The target was the DNA-protecting protein DprA from Desulfobacteraceae.

Target sequence: MVPCPDTYLPWFLLTELPGLSPRVIKNLIQHFKTPEAILTASKTQLLSVPDISSRSIKSLLGHKGFESSAEKRLIQAQESGYRVVVLTEPEYPALLKEIPDPPALLFYDGTFDINAPCISIVGSRNATRYGIDTAYYLAQRLTAFGFTIVSGMALGIDTAAHKGALENKTGQTLAVLGSGLDHIYPRHNRPLYCRIRKQGAVISEFFPDTAPLPGNFPRRNRIIAGLSCGTVVVEAAQKSGSLITARLAGEYNREVFAVPGSIKSSKSRGTHHLIKQGAHLIENEMDIIDELSQFVHAAYETPSFEPTKNKPTMDKIQTMVYKHLDLYPEHIDHITASSGLTSAQVSAALLDLELSGLIVRHPGNKFSILEE

Starting minibinder: MMSDEDFARLLDNYEELKRRGGDNIDLRSATLLRVFYSIFANEVDGIEDPALRERGRRAIASIAEMIEAYLRR

Co-folded model of the target and the binder:
Amino acid sequence: MVPCPDTYLPWFLLTELPGLSPRVIKNLIQHFKTPEAILTASKTQLLSVPDISSRSIKSLLGHKGFESSAEKRLIQAQESGYRVVVLTEPEYPALLKEIPDPPALLFYDGTFDINAPCISIVGSRNATRYGIDTAYYLAQRLTAFGFTIVSGMALGIDTAAHKGALENKTGQTLAVLGSGLDHIYPRHNRPLYCRIRKQGAVISEFFPDTAPLPGNFPRRNRIIAGLSCGTVVVEAAQKSGSLITARLAGEYNREVFAVPGSIKSSKSRGTHHLIKQGAHLIENEMDIIDELSQFVHAAYETPSFEPTKNKPTMDKIQTMVYKHLDLYPEHIDHITASSGLTSAQVSAALLDLELSGLIVRHPGNKFSILEE
Amino acid sequence: MMSDEDFARLLDNYEELKRRGGDNIDLRSATLLRVFYSIFANEVDGIEDPALRERGRRAIASIAEMIEAYLRR
């Protein structure tokens, strides 16, 4: 298996271009589908992308000036021996792809099962014995149920979570770094790094030689939150970085769990605050599993008697409306404009098509065809 | 080893999902169902009640079909 194939060069080029954040790259991929199409797009085509800046357009149109630098980065990645996954590949973690600003590239050292469900465990770098023992126990127990444990390999709770996961011989753990993989931070965790890569992976969005800069750690937290079905906060003071991870998990519609502690401990203030905001108070791994089983109920409902068969006949107006729908949700105003029909005609046709089971209504007066 | 009681509770929750949502699921549900597939598959052989074991085996097959249908999209 090739860790970083030559065909990834367009991805490296996109990441070298100034003004192209992960969010912008995701939006461009959603619009153009491939990096090659993005890089060959005309100015007119680029202007059609929602909310794209003039700086981003100038950067894209001038991409030839960055080809040498991108080739150098690709070669450096190939020589590092780390594996690389790009946003559009099947090996890219599916839940992470759903966040607003997924990394375009992930570097990793080790192996991991991309189909394995993940739970993140985060907390204080300066944890109590109670916090360390709790994180270790929860991680160990959750791996027995088949969860992969995600953390940041920081001191304290992160370290305890990784060690607990590694205690189960069949368990896996993923560490997400705020630096490139050449820079193990903190240095004291080099032995832990070595254990993790043998029973999981160490992952980074940063090029291998990237130093562990303070601003990179809040950025990294979105990956910790984004990989997982839920995030467990074991101990946190007010203004803790682990509270950032919890907030992001909530923003991504993922579960947030918090371990209670003594009202007299400053290390419990952050977790108690999360509980007051609606985070699930948990005492053991079954509390986590029970909550996850209940939230499966929140999935969108489908009709219990939905037909599995051929499309019903459509009249002329319904056919015209249907032809202007896509797999991606489209606002009714755009459908009206593109079809040339009146808003009343479009609304009636959309209702009839929805009742016939041919299209799906989405929040915000958006509609799409059914995939099958 | 999960107790019969805990296993039954998780099965009840899955069966409620299927009753309410049918076979059409989104990415979040598909991810969570992979969790429960793994849990049920790892625990079912240890369940003491034969009727509960059989419910578990049916749920495992049902979840696999739902996930496969989702991935085919």
């Amino acid at each position: 298996m090739v860790p970083c194939p030559d065909t990834y060069l367009p991805w490296f080029l996109l990441t070298e271009l100034p003004g192209l954040s992960p969010r912008v790259i995701k939006n461009l991929i959603q619009h153009f589908k491939t990096p090659e199409a993005i890089l060959t797009a005309s100015k007119t085509q680029l202007l059609s992308v929602p909310d794209i800046s003039s700086r981003s357009i100038k950067s894209l149109l001038g991409h030839k000036g960055f080809e040498s630098s991108a080739e150098k980065r690709l070669i450096q990645a190939q020589e590092s021996g780390y594996r690389v996954v790009v946003l559009t590949e099947p090996e890219y973690p599916a839940l992470l792809k759903e966040i607003p600003d997924p990394p375009a590239l992930l570097f990793y050292d080790g192996t991991f099962d991309i189909n394995a469900p993940c739970i993140s465990i985060v907390g204080s770098r300066n944890a109590t014995r109670y916090g360390i023992d709790t994180a270790y126990y929860l991680a160990q127990r959750l791996t027995a149920f088949g969860f992969t444990i995600v953390s940041g390999m920081a001191l304290g709770i992160d370290t305890a979570a990784h060690k607990g996961a590694l205690e189960n011989k069949t368990g896996q753990t993923l560490a997400v770094l705020g630096s490139g993989l050449d820079h193990i931070y903190p240095r004291h965790n080099r032995p832990l790094y070595c254990r993790i890569r043998k029973q999981g992976a160490v992952i980074s969005e940063f090029f291998p030689d990237t130093a562990p800069l303070p601003g990179n750690f809040p950025r990294r937290n979105r990956i910790i939150a984004g990989l997982s079905c839920g995030t467990v906060v074991v101990e946190a003071a007010q203004k803790s970085g682990s509270l950032i991870t919890a907030r992001l998990a909530g923003e991504y519609n993922r579960e947030v769990f918090a371990v209670p502690g003594s009202i007299k401990s400053s290390k419990s203030r952050g977790t108690h605050h999360l509980i007051k905001q609606g985070a699930h108070l948990i005492e053991n791994e079954m509390d986590i599993i029970d909550e996850l089983s209940q939230f499966v109920h929140a999935a969108y409902e489908t009709p219990s008697f939905e037909p599995t068969k051929n499309k019903p006949t459509m009249d002329k107006i319904q056919t015209m409306v249907y032809k202007h729908l896509d797999l991606y949700p489209e606002h009714i105003d755009h459908i009206t404009a593109s079809s040339g029909l009146t808003s009343a005609q479009v609304s009636a046709a959309l209702l009839d098509l929805e009742l016939s089971g041919l299209i799906v209504r989405h929040p915000g007066n958006k509609f799409s065809i059914l995939e099958e | 080893m999960m107790s019969d009681e805990d296993f039954a509770r998780l099965l009840d929750n899955y069966e409620e999902l299927k009753r309410r949502g049918g076979d059409n699921i989104d990415l979040r549900s598909a991810t969570l169902l992979r969790v429960f597939y793994s849990i049920f598959a790892n625990e079912v052989d240890g369940i003491e009640d034969p009727a509960l074991r059989e419910r578990g085996r049916r749920a495992i097959a049902s979840i696999a079909e739902m996930i496969e249908a989702y991935l085919r999209r």

All structures and changes in binding here were computed, not measured.

Round 1 tried Arg34→Lys in the binder's second helix, where the arginine lay against target Asn115. The mutation was predicted to be harmless but no improvement, so the starting design remained the running best. Lysine only grazed target Asn115 and Pro117. Binder Ser38 gained hydrogen bonds to the target backbone while binder Leu32 and Phe36 lost some packing, and these shifts may have cancelled out.

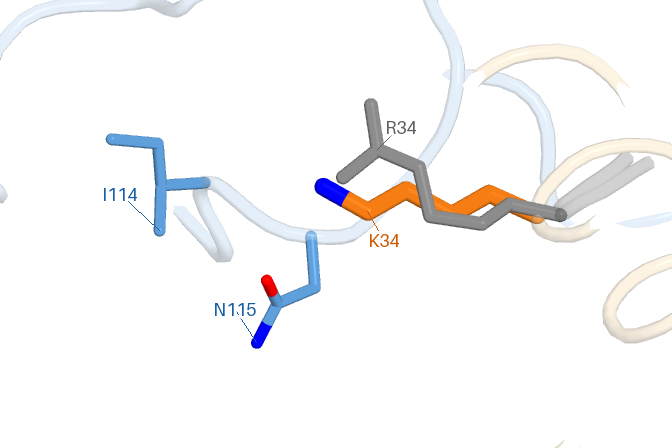
Arg34→Lys beside target Ile114 and Asn115, with the old side chain in gray, the new one in orange and target residues in blue. These views use one predicted model apiece and draw its polar contacts as dashes; the text goes by what most predictions agree on, which may be fewer bonds.

Round 2 made Arg9→Val in the first helix, replacing an arginine that formed a salt bridge with target Asp290. By the model, this variant was less likely to bind, and it was dropped. It could not be placed reliably on the target. Valine is short and uncharged, so losing the charge pair was the likely cause.

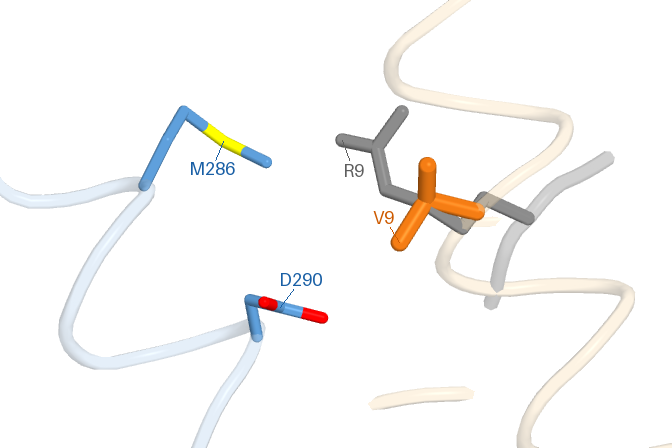
Arg9→Val with target Met286 and Asp290.

In round 3, Gly46→Lys changed a second-helix position with no consistent target contact. It was predicted to be helpful and joined the running best. The lysine found no steady partner either, but binder Ser38 gained packing with target Pro117 and hydrogen bonds to the backbone of target Phe145 and Gly146, while binder Leu27, Leu32 and Phe36 lost some packing. Similar shifts had brought no benefit in round 1, so a more plausible reason is that lysine favors a helix more than flexible glycine does.

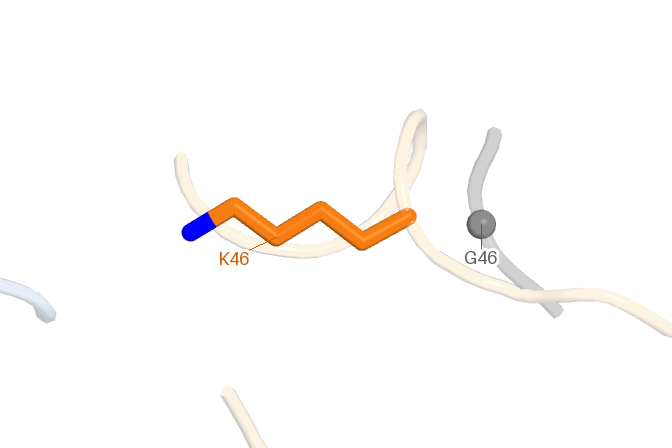
Gly46→Lys, with no target residue near enough to draw.

Round 4 tested Leu10→Tyr in the first helix, where leucine rested on target Ile289. The model rated the variant about as likely to bind as the running best, and leucine stayed. The larger ring reached target Met286, Ile289, Asp290 and Ser293, and binder Asn13 and Asn42 gained hydrogen bonds to the target backbone. However, binder Ile39 came away from target Phe145 and Phe147, perhaps offsetting those gains.

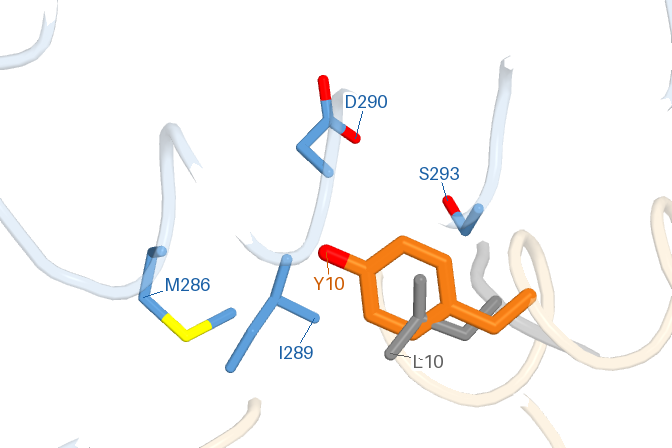
Leu10→Tyr among target Met286, Ile289, Asp290 and Ser293.

Round 5 brought Asp6→Val, at a first-helix aspartate that sat against target Met286. This was predicted to be very harmful and was discarded. The model settled on no dependable arrangement of the complex, and the old contact alone does not explain so large an effect. Aspartate near the start of a helix can stabilize it, whereas branched valine is a poor helix former, so the binder's own structure may have suffered.

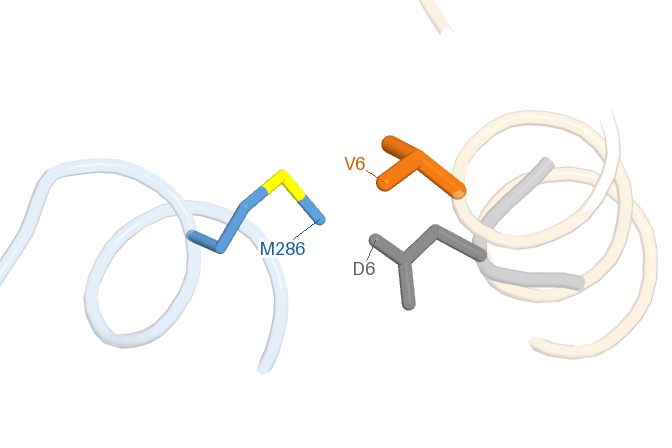
Asp6→Val next to target Met286.

In round 6, Leu32→Gln replaced a second-helix leucine that touched target Phe295. The variant was more likely to bind, by the model, and became the running best. Glutamine hydrogen-bonded to the backbone of target Gln294, while binder Arg20 picked up contact with Phe295. Loops often leave backbone groups free, and the amide probably satisfied one in a way leucine could not.

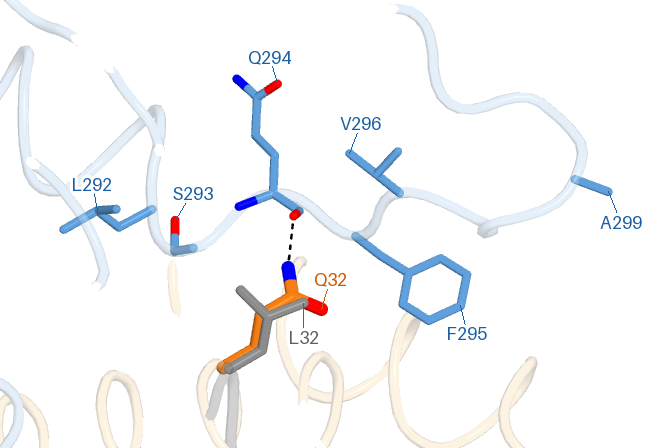
Leu32→Gln with target Leu292, Ser293, Gln294, Phe295 and Val296.

Round 7 paired Arg34→Gln with Glu43→Ala, both in the second helix. Arg34 lay against target Asn115 and hydrogen-bonded to its side chain and backbone, while Glu43 leaned on target Phe145. Together the mutations were predicted to be neutral, and the pair was not kept. Gln34 only brushed target Asn115 and Pro117, and Ala43 had no regular contact. Either both changes mattered little or one masked the other.

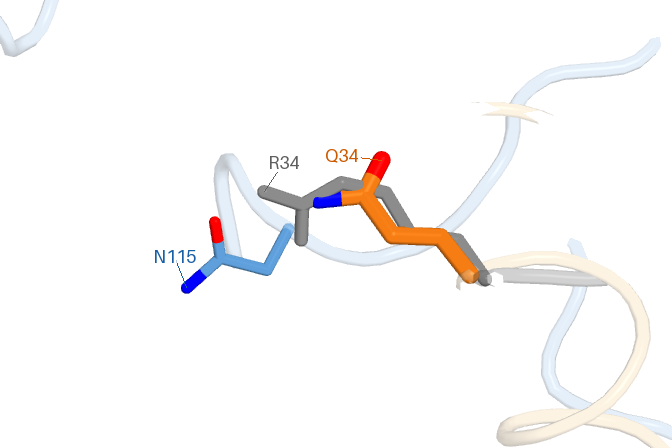
Arg34→Gln beside target Asn115.

Round 8 tried Val35→Ile in the second helix, where valine nestled against target Pro117 and Phe147. Predicted binding hardly changed, so valine remained. Isoleucine held both contacts and also reached target Cys229, suggesting that this hydrophobic patch had room for another methyl group but little need of it.

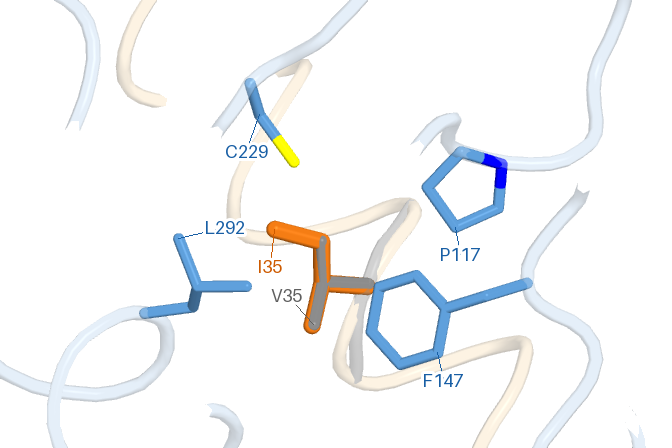
Val35→Ile with target Pro117, Phe147, Cys229 and Leu292, with the old binder overlaid on the new pose.

Round 9 combined Gly21→Val in the first helix with Ile39→Val in the second. Gly21 had no lasting target contact, and Ile39 touched target Phe145 and Ile289. The pair was predicted to be helpful, and both were carried forward. Val21 also lacked a steady partner, while Val39 kept Phe145 but not Ile289. Replacing glycine may have stiffened the binder, or the smaller residue at 39 may have fitted more easily, but neither mutation was tested alone.

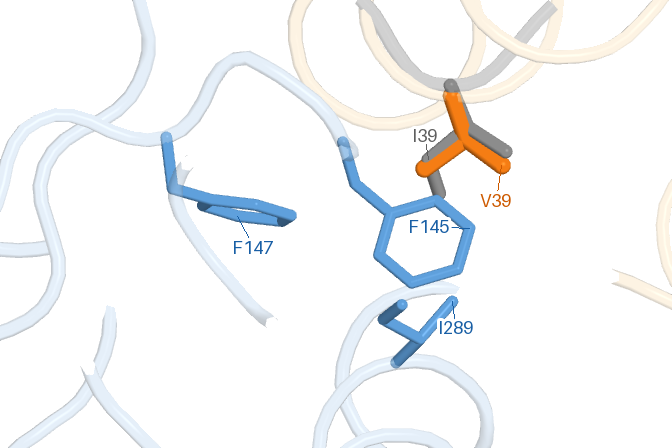
Ile39→Val with target Phe145, Phe147 and Ile289.

In round 10, Met1→Tyr altered the binder's N-terminal loop, where methionine only skimmed target Arg141. The model found it harmless, with no gain, and the running best stood. Tyrosine made equally faint contact, probably because this loose end contributed little to the interface.

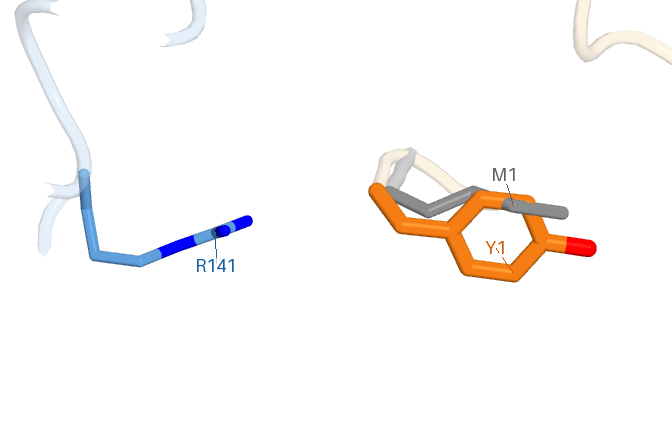
Met1→Tyr near target Arg141.

Round 11 made Asn13→Asp in the first helix, where asparagine hydrogen-bonded to target Ser293. The mutation was predicted to be harmful and was left out. Aspartate only just reached the serine. Although similar in shape to asparagine, it is charged and its side chain cannot donate a hydrogen bond, and either difference could explain the loss.

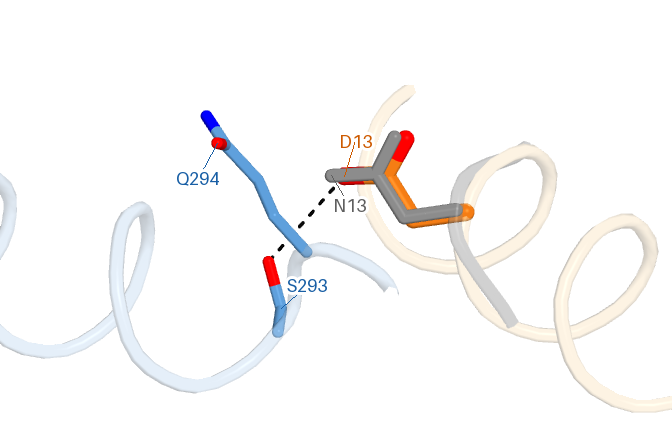
Asn13→Asp with target Ser293 and Gln294.

Round 12 applied Leu10→Tyr to the updated running best, in which leucine still contacted target Ile289. By the model, binding became less likely, so leucine was retained. Tyrosine reached the same target residues as in round 4 and added a hydrogen bond to Asp290, and binder Val35 gained contact with target Leu292. But binder Asn13 lost its hydrogen bond to target Ser293. In both rounds the bulky ring seemed to gain contacts at another residue's expense, and here it cost a bond that round 11 had suggested was valuable.

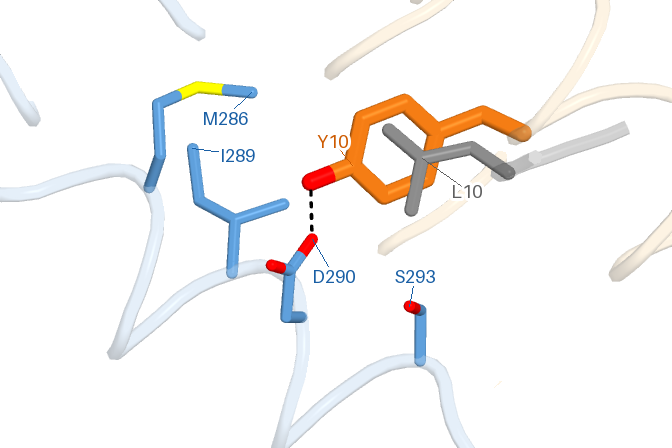
Leu10→Tyr in round 12, with target Met286, Ile289, Asp290 and Ser293.

Round 13 tested Glu43→Ala alone, removing the glutamate that lay against target Phe145. It was predicted to be helpful and entered the running best. Alanine scarcely met the ring, but binder Asn13 gained packing with target Ser293, binder Arg28 met target Val296, and binder Gln32 hydrogen-bonded to the backbone of target Leu292. Removing a charge beside a hydrophobic ring may have let the binder seat better. In round 7, Arg34→Gln might have hidden this benefit, although the background also differed.

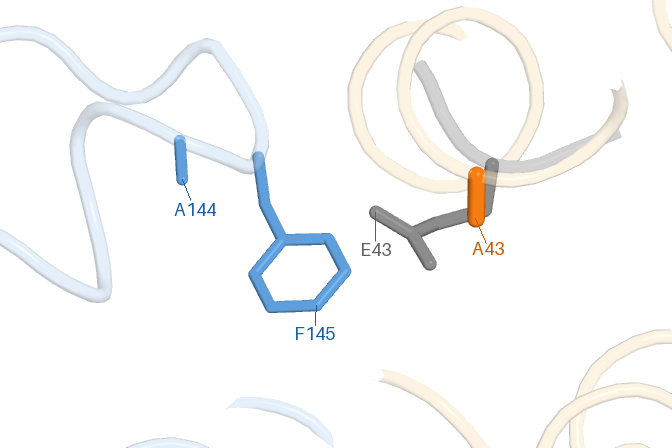
Glu43→Ala beside target Ala144 and Phe145.

Round 14 tried Asn42→Gly in the second helix, where asparagine covered target Ala144 and Phe145. The model judged this variant less likely to bind, and it was set aside. Glycine kept only a glancing contact with Ala144. Lost packing and a more flexible helix could both have contributed.

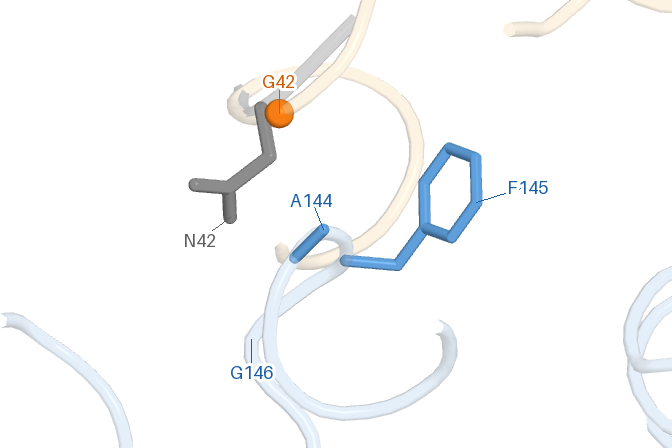
Asn42→Gly with target Ala144, Phe145 and Gly146.

The best design in the series carried Gly21→Val, Leu32→Gln, Ile39→Val, Glu43→Ala and Gly46→Lys. By the model, it was far more likely to bind than the start, and its interface was predicted with confidence.

Final sequence: MMSDEDFARLLDNYEELKRRVGDNIDLRSATQLRVFYSVFANAVDKIEDPALRERGRRAIASIAEMIEAYLRR

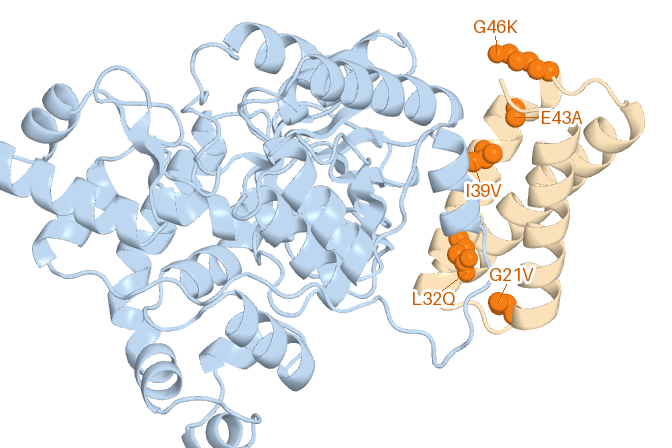
The final complex, with the target in pale blue, the binder in pale orange and side chains that differ from the start as orange spheres.

For this target, the predictions favored a first helix with Asp6 against target Met286, Arg9 paired with target Asp290, Leu10 on target Ile289 and a neutral amide at 13 for target Ser293. Further along, binder Leu17 and Arg20 covered target Phe295.

On the second helix, they favored glutamine at 32 to bond with the backbone of target Leu292 and Gln294, and compact hydrophobic residues at 35 and 39 for the patch formed by target Pro117, Phe145 and Phe147. Beside that patch, binder Asn42 supplied packing and small, uncharged alanine suited position 43. Binder Arg34 engaged target Asn115, though substitutions there were tolerated.

The predictions argued against valine at 6 or 9, aspartate at 13, a bulky tyrosine at 10, and glycine at helical positions 42 and 46, even though 46 made no steady contact with the target.